An arginine on a loop of the target, an HTH HARE-type domain-containing protein, marks this binding site, with a tyrosine and a pair of prolines just before it in the chain. The binder is an antibody Fv made of VH and VL chains.

Target sequence: MRIKDPEYSAAVEAAVEILRKRARQGQTITYGELSAELAAQGFDSVPPYRGVMTYLLKDVCLHRNEDGRAPMLSAIVVNKASREPSEQFSSLARSLPFSRPADWSWRDEQQRVFAQHREG

Starting antibody: VH: QVQLQQSGPRLVRPSQTLSLTCAISGDSVTSDDIAWSWIRQSPSRGLEWLGRTYYDGRWFNEYAVSVKSRITVNPDTSRNQFTLQLNSVTPEDTALYYCARESFDDDEAGFHYWGQGTLVTVSS VL: QSALTQPASVSGSPGQSITISCTGTSSDIGLGNDVTWYQQHPDKAPKVLLYYVSKRASGVSSRFSGSKSGNTASLTISGLQAEDQADYHCSSPDVDIGEVFGGGTKLTVL

The two are predicted to dock like this:
């Protein structure tokens, strides 16, 4: 799947929906599980590592969050072995518009995601 | 302790299939956050990633666009190895072929472990 | 025909600093922060120097540093030493091609 394909925007919205469901349940999701759930909805060209997944998750974090102030939804997407987000997530958090400060941690962002979806 | 040992023929005729094997020790072909890749090197094209296989609840295969129609990378869990098959080879496929362990882990990202290399000549 | 563009050669004297550039597109280096640098001595496989643009692999000297701006990544080697004479390769994922490498840069220490 290429980021300029018509299906890409629909895949971003599907991923937002998948992650919000996991957030309401207080659960993380692995890159592999996210890829499998996207494939079940007909988006079978989104592999869990490398390729388009990194860019899709950037657009998930920007979805209705153009100023970057809301919790970054991809904070709950983690590697299977470590149960931590990839370094690409930390890089994204430091970039515009998210601009998280030097003492920021992905753990805090994860808790913000869970708190947002538990309360509202 | 991770070691990759390559085997396979060094001379292949045009139009035939190039087949190489990479045996893994010190790790598993199904290891979490790890992919198993084939990379080749030639004077004219430099380093060229060909494809990878990895396990994450199911098998994934990803191939470079330039070879996608001709390549297969297969895992073999019973022998703890993975193979390259490149169909319909031409003299342009002459290169030094490496297998490599690719990590997606933040503390070890990239191709840190390489096989010894196999120089494959495609010639009549 | 390399997807990432590197100078073919760079030279410097012992103790100097040099920089090797790696220019891609918005589909690879310009899109994300996943840039890896490799050092390759003759008849050996490449060795990871830096990953994620600027993170040093285990055992790699702090003389090696990396940065990125737009579509261009840079490897800087300070305090050049004779053993730094090698080929240097950059890599990045490209959403249209796959994993891509630069053409390589031969560093000569004079």

Numbering runs sequentially along each chain, and antibody residues carry the prefix VH or VL. Each round mutates the best design so far, the incumbent, and is compared with it. All structures and binding effects here come from computation, not measurement.

## Round 1: VH 52

VH R52->K would impair recognition of the target: true? True, recognition is predicted to suffer, and the starting design stays.

In CDR-H2, VH R52 rests against target R50 despite their like charges. Lysine keeps the charge, but the variant cannot be placed on the target with confidence. Arginine's flat guanidinium group may provide packing that lysine cannot, though there are no reliable new contacts to confirm this.

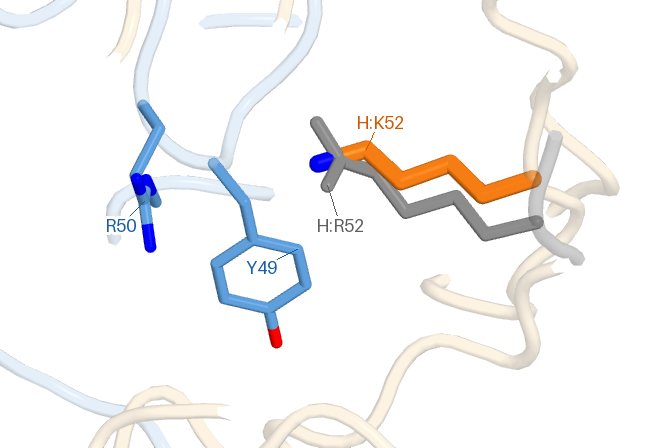
VH R52->K with target Y49 and R50, showing the old side chain in gray, the new one in orange and target residues in blue. Dashes in these pictures mark polar contacts in a single prediction; the text goes by what most predictions agree on, which may be fewer bonds.

## Round 2: VL 32

Is binding diminished in the VL G32->F variant? No, predicted binding is enhanced, and this variant becomes the incumbent.

The glycine in CDR-L1 has no lasting contact with the target. Phenylalanine reaches T54 on a target helix, so the gain plausibly comes from covering surface that a residue without a side chain leaves bare.

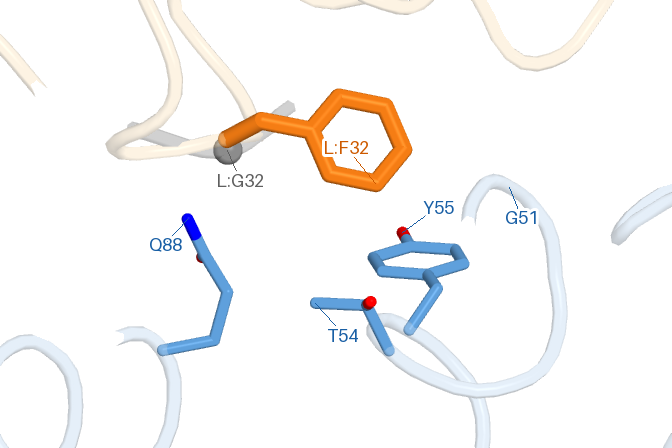
VL G32->F with target G51, T54, Y55 and Q88.

## Round 3: VH 104

Does binding survive VH F104->E intact? No, it is predicted to weaken sharply, and the phenylalanine stays.

This CDR-H3 ring lies against target Y49 and R50. With glutamate, no dependable bound arrangement emerges. An acid might seem a natural partner for arginine, but this spot appears to need a broad, nonpolar face.

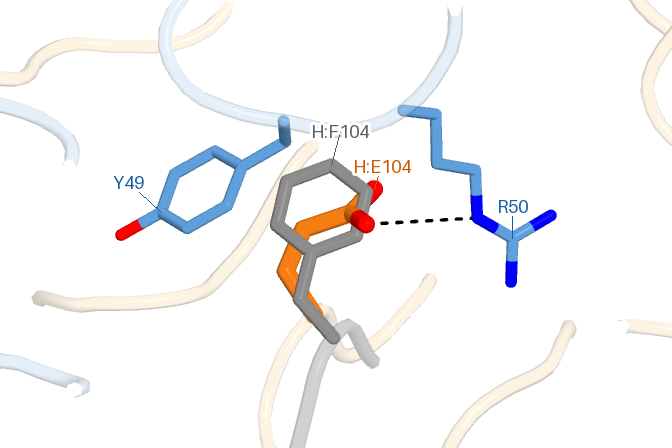
VH F104->E with target Y49 and R50.

## Round 4: VL 52

Does VL Y52->V help or hurt? It hurts predicted binding, so the incumbent holds.

The CDR-L2 tyrosine leans on target E87, which the shorter valine only grazes. The salt bridge from VL K55 to that glutamate also disappears, suggesting that the ring both supplies contact and supports a neighboring charge pair.

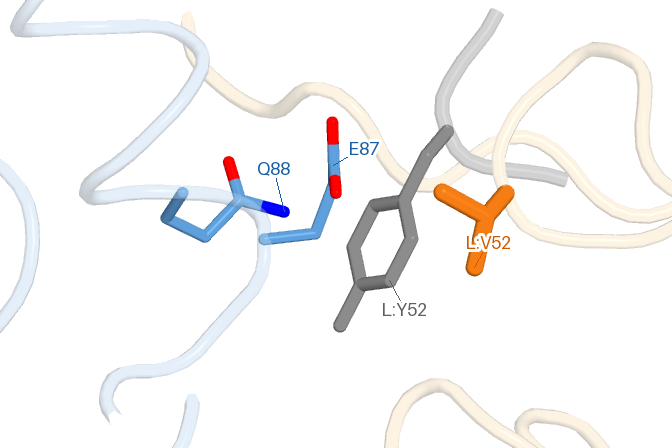
VL Y52->V with target E87 and Q88.

## Round 5: VL 99

Is it true that VL E99->Y would impair recognition? Yes, modelled recognition is impaired, and the mutation is dropped.

The CDR-L3 glutamate forms a salt bridge with target R50, whereas tyrosine is uncharged and hardly meets that residue. VH R52 gains a hydrogen bond to the backbone of target Y49, but this apparently cannot repay the lost charge pairing.

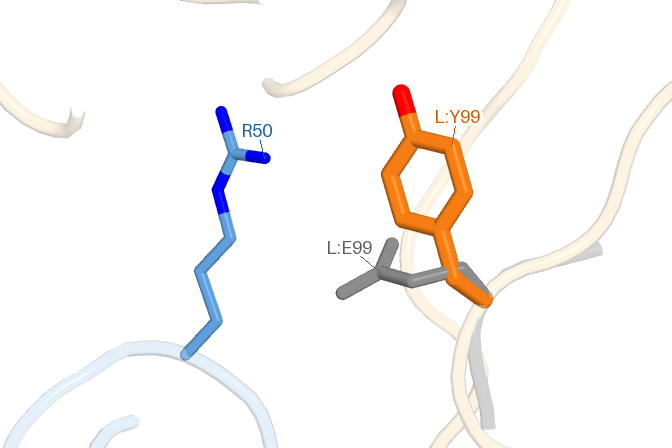
VL E99->Y with target R50.

## Round 6: VH 56

Is binding diminished by VH D56->N? No, it is predicted to stay about level, and the incumbent keeps its aspartate.

In CDR-H2, the aspartate sits against target P48. Asparagine instead hydrogen-bonds to target S35 and the backbone of target G32, and the antibody shifts on the site. VH A35 and VH R52 pick up contact with target Y49, and VH R52 no longer holds its charge close to target R50. Meanwhile, VH D33 loses its hydrogen bond to target Y49 and VH D32 its packing against target K80. The gains and losses seem to cancel.

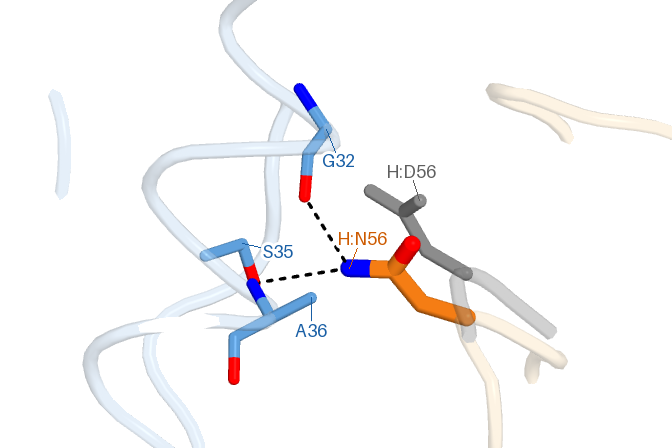
VH D56->N with target G32, S35 and A36, the old antibody laid onto the new pose.

## Round 7: VL 31

Does binding come through VL L31->N intact? Yes, computed binding is essentially unchanged, and leucine is retained.

Both side chains lie against target Y55 from CDR-L1. They are similar in size, so this contact may depend little on whether the residue is oily or polar.

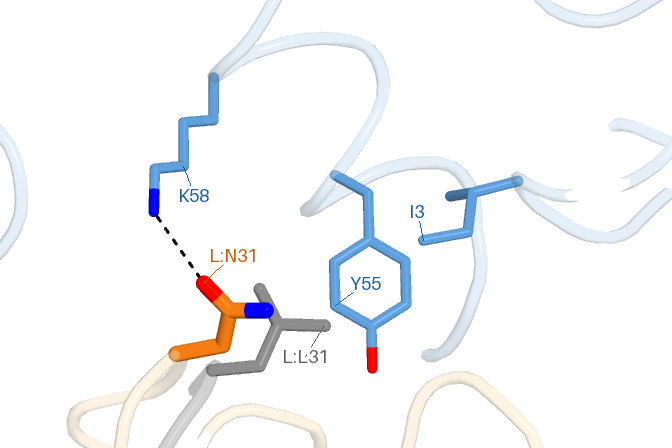
VL L31->N with target I3, Y55 and K58.

## Round 8: VH 33

Does VH D33->M help or hurt? It helps greatly in the prediction, giving a new incumbent that also carries VL F32.

The CDR-H1 aspartate hydrogen-bonds to target Y49, while methionine packs against that tyrosine. VH D56 now touches it too, although VH D32 stops packing against target K80. A flexible, nonpolar side chain probably suits the aromatic ring better, and it avoids the cost of stripping water from a charged group.

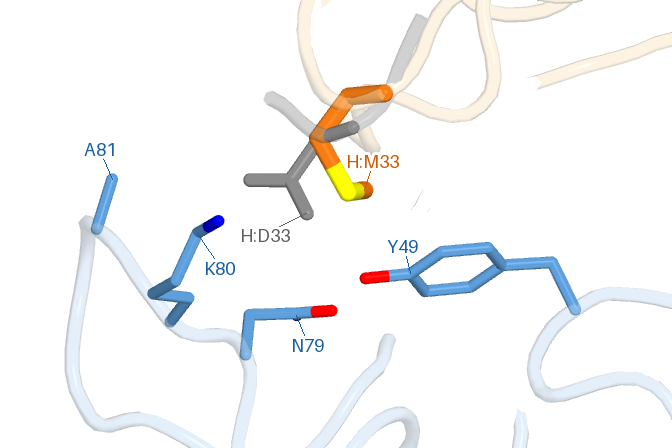
VH D33->M with target Y49, N79, K80 and A81.

## Round 9: VH 104 and 106

VH F104->E together with VH D106->E would impair recognition: true? True, the predicted impairment is severe, and neither mutation is kept.

In the incumbent's CDR-H3, VH F104 covers target Y49 and R50, while VH D106 lies along target S86 and E87 and hydrogen-bonds to the latter's backbone. The double mutant has no reliable placement. Since VH F104->E was very damaging alone in round 3, it could account for the result, leaving the effect of the longer acid at VH 106 unknown.

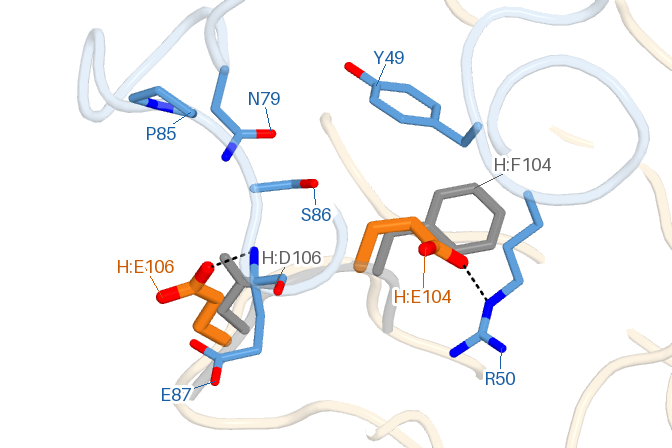
VH F104->E and VH D106->E with target Y49, R50, N79, P85, S86 and E87.

## Round 10: VL 96

Is binding diminished in the VL D96->N variant? No, it is expected to be much the same, and the incumbent stands.

The CDR-L3 aspartate only brushes target K4, and asparagine makes similarly faint contact with target R2 and K4. With no salt bridge to lose, the charge seems to matter little here.

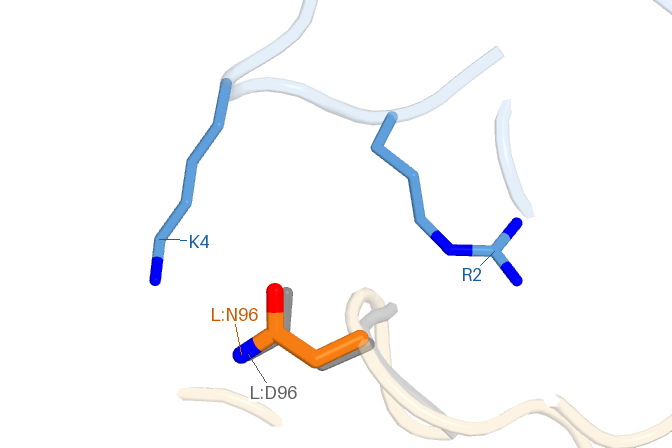
VL D96->N with target R2 and K4.

## Round 11: VH 56

Does binding survive VH D56->Y intact? No, modelled binding weakens greatly, so aspartate remains.

By now this CDR-H2 aspartate touches target P48 and Y49. Tyrosine keeps those contacts and adds target G32, yet the salt bridge between VH D32 and target K80 is lost. Neutral asparagine was tolerated on an earlier incumbent, which makes the ring's bulk a likelier cause than the missing charge.

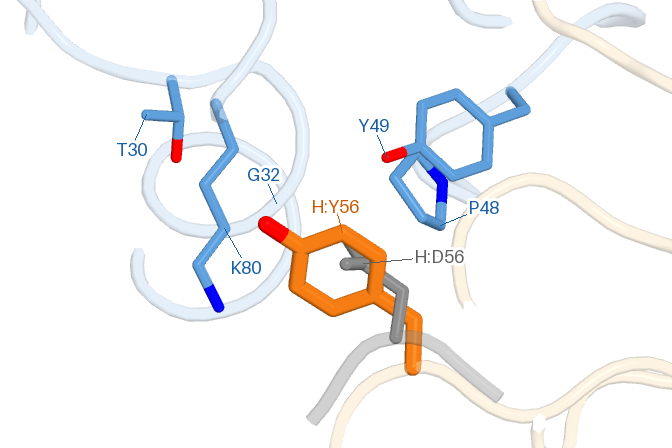
VH D56->Y with target T30, G32, P48, Y49 and K80.

## Round 12: VL 33

Does VL N33->S help or hurt? Neither, by prediction, and asparagine stays.

Both CDR-L1 residues make a backbone hydrogen bond to target Q88. Asparagine rests against target S91, whereas serine hydrogen-bonds to it, apparently an even trade between small polar side chains.

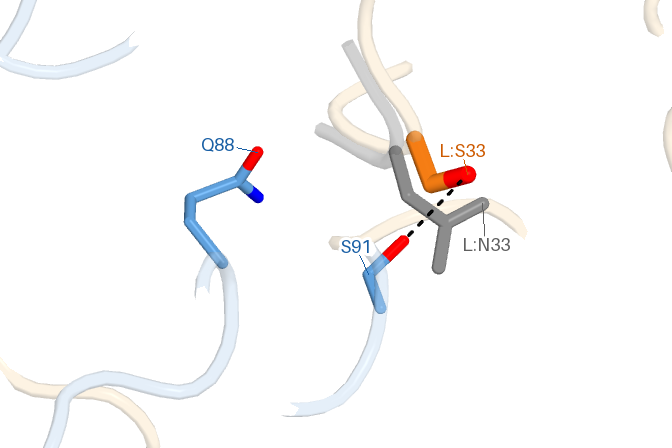
VL N33->S with target Q88 and S91.

## Round 13: VH 60 and 104

Is it true that VH F60->I with VH F104->I would impair recognition? Yes, computed recognition falls steeply, and both mutations are discarded.

In CDR-H2, VH F60 spans target P47 and P48, but isoleucine reaches only P48. In CDR-H3, VH I104 keeps contact with target Y49 and lets go of R50. Elsewhere, VL Y52 comes away from target E87, and VH R58 gains a hydrogen bond to target S35. Branched side chains seem unable to replace the breadth of the rings, although the loss cannot be assigned to either mutation alone.

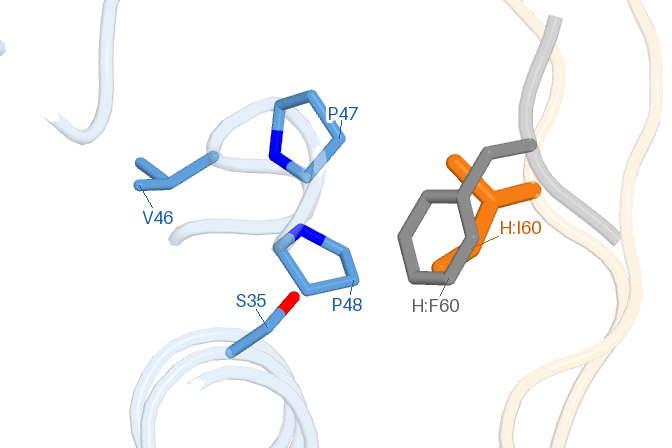
VH F60->I with target S35, V46, P47 and P48.

## Round 14: VH 111 and VL 95

Is binding diminished when VH F111->L is paired with VL V95->P? No, it is predicted to be enhanced, and both mutations join the incumbent.

Neither residue at VH 111, in CDR-H3, makes steady contact with the target. In CDR-L3, valine touches target Y55, and proline meets target I3 as well. VL L31 gains contact with target K58 and VL F32 with target L92, while VL N33 loses its backbone hydrogen bond to target Q88. Proline may stiffen its loop in a useful shape, and leucine may adjust packing within the antibody, but their contributions are not separated.

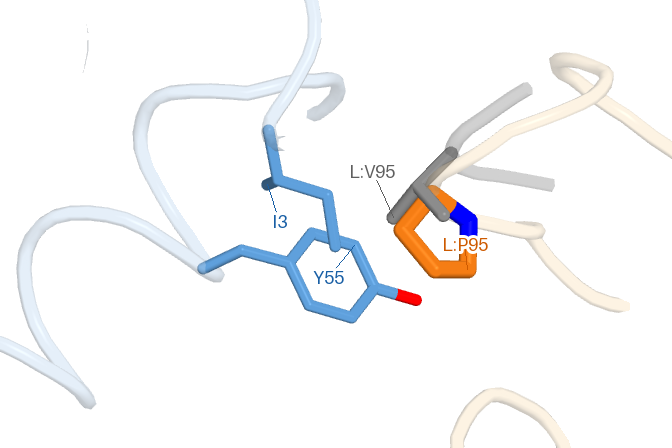
VL V95->P with target I3 and Y55.

## What does this target want from a binder?

The best design overall is the round 14 variant, carrying VH D33->M, VH F111->L, VL G32->F and VL V95->P. Its predicted binding is far better than that of the starting antibody, and its interface is modelled with confidence.

Final antibody: VH: QVQLQQSGPRLVRPSQTLSLTCAISGDSVTSDMIAWSWIRQSPSRGLEWLGRTYYDGRWFNEYAVSVKSRITVNPDTSRNQFTLQLNSVTPEDTALYYCARESFDDDEAGLHYWGQGTLVTVSS VL: QSALTQPASVSGSPGQSITISCTGTSSDIGLFNDVTWYQQHPDKAPKVLLYYVSKRASGVSSRFSGSKSGNTASLTISGLQAEDQADYHCSSPDPDIGEVFGGGTKLTVL

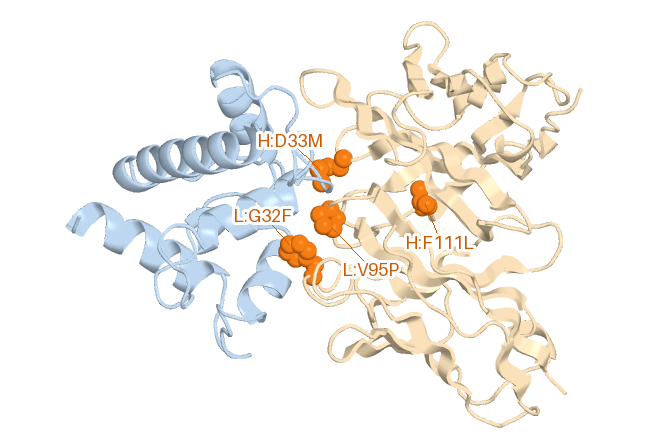
The whole final complex, with the target in pale blue, the antibody in pale orange and the side chains that differ from the start as orange spheres.

The predictions favor a binder that surrounds target R50 with both charge and flat surfaces. VH E102, VL D34 and VL E99 supply salt bridges, while VH F104 and VH R52 lie against it. The adjoining target P47, P48 and Y49 call for nonpolar and aromatic cover, provided by VH M33, Y54, F60 and F104.

Around that core, the models favor rings at VL 32, against target T54, Y55, Q88 and L92, and at VL 52, against target E87. The best design also keeps salt bridges from VL K55 to target E87 and from VH D32 to target K80. VL P95 and VH L111 are favored as a pair, while VL 31, 33 and 96 tolerate the small polar replacements tried.

The changes to avoid, by these predictions, are lysine at VH 52, an acid at VH 104, isoleucines at VH 60 and 104 together, a bulky ring at VH 56, a short valine at VL 52, and tyrosine in place of the acid at VL 99.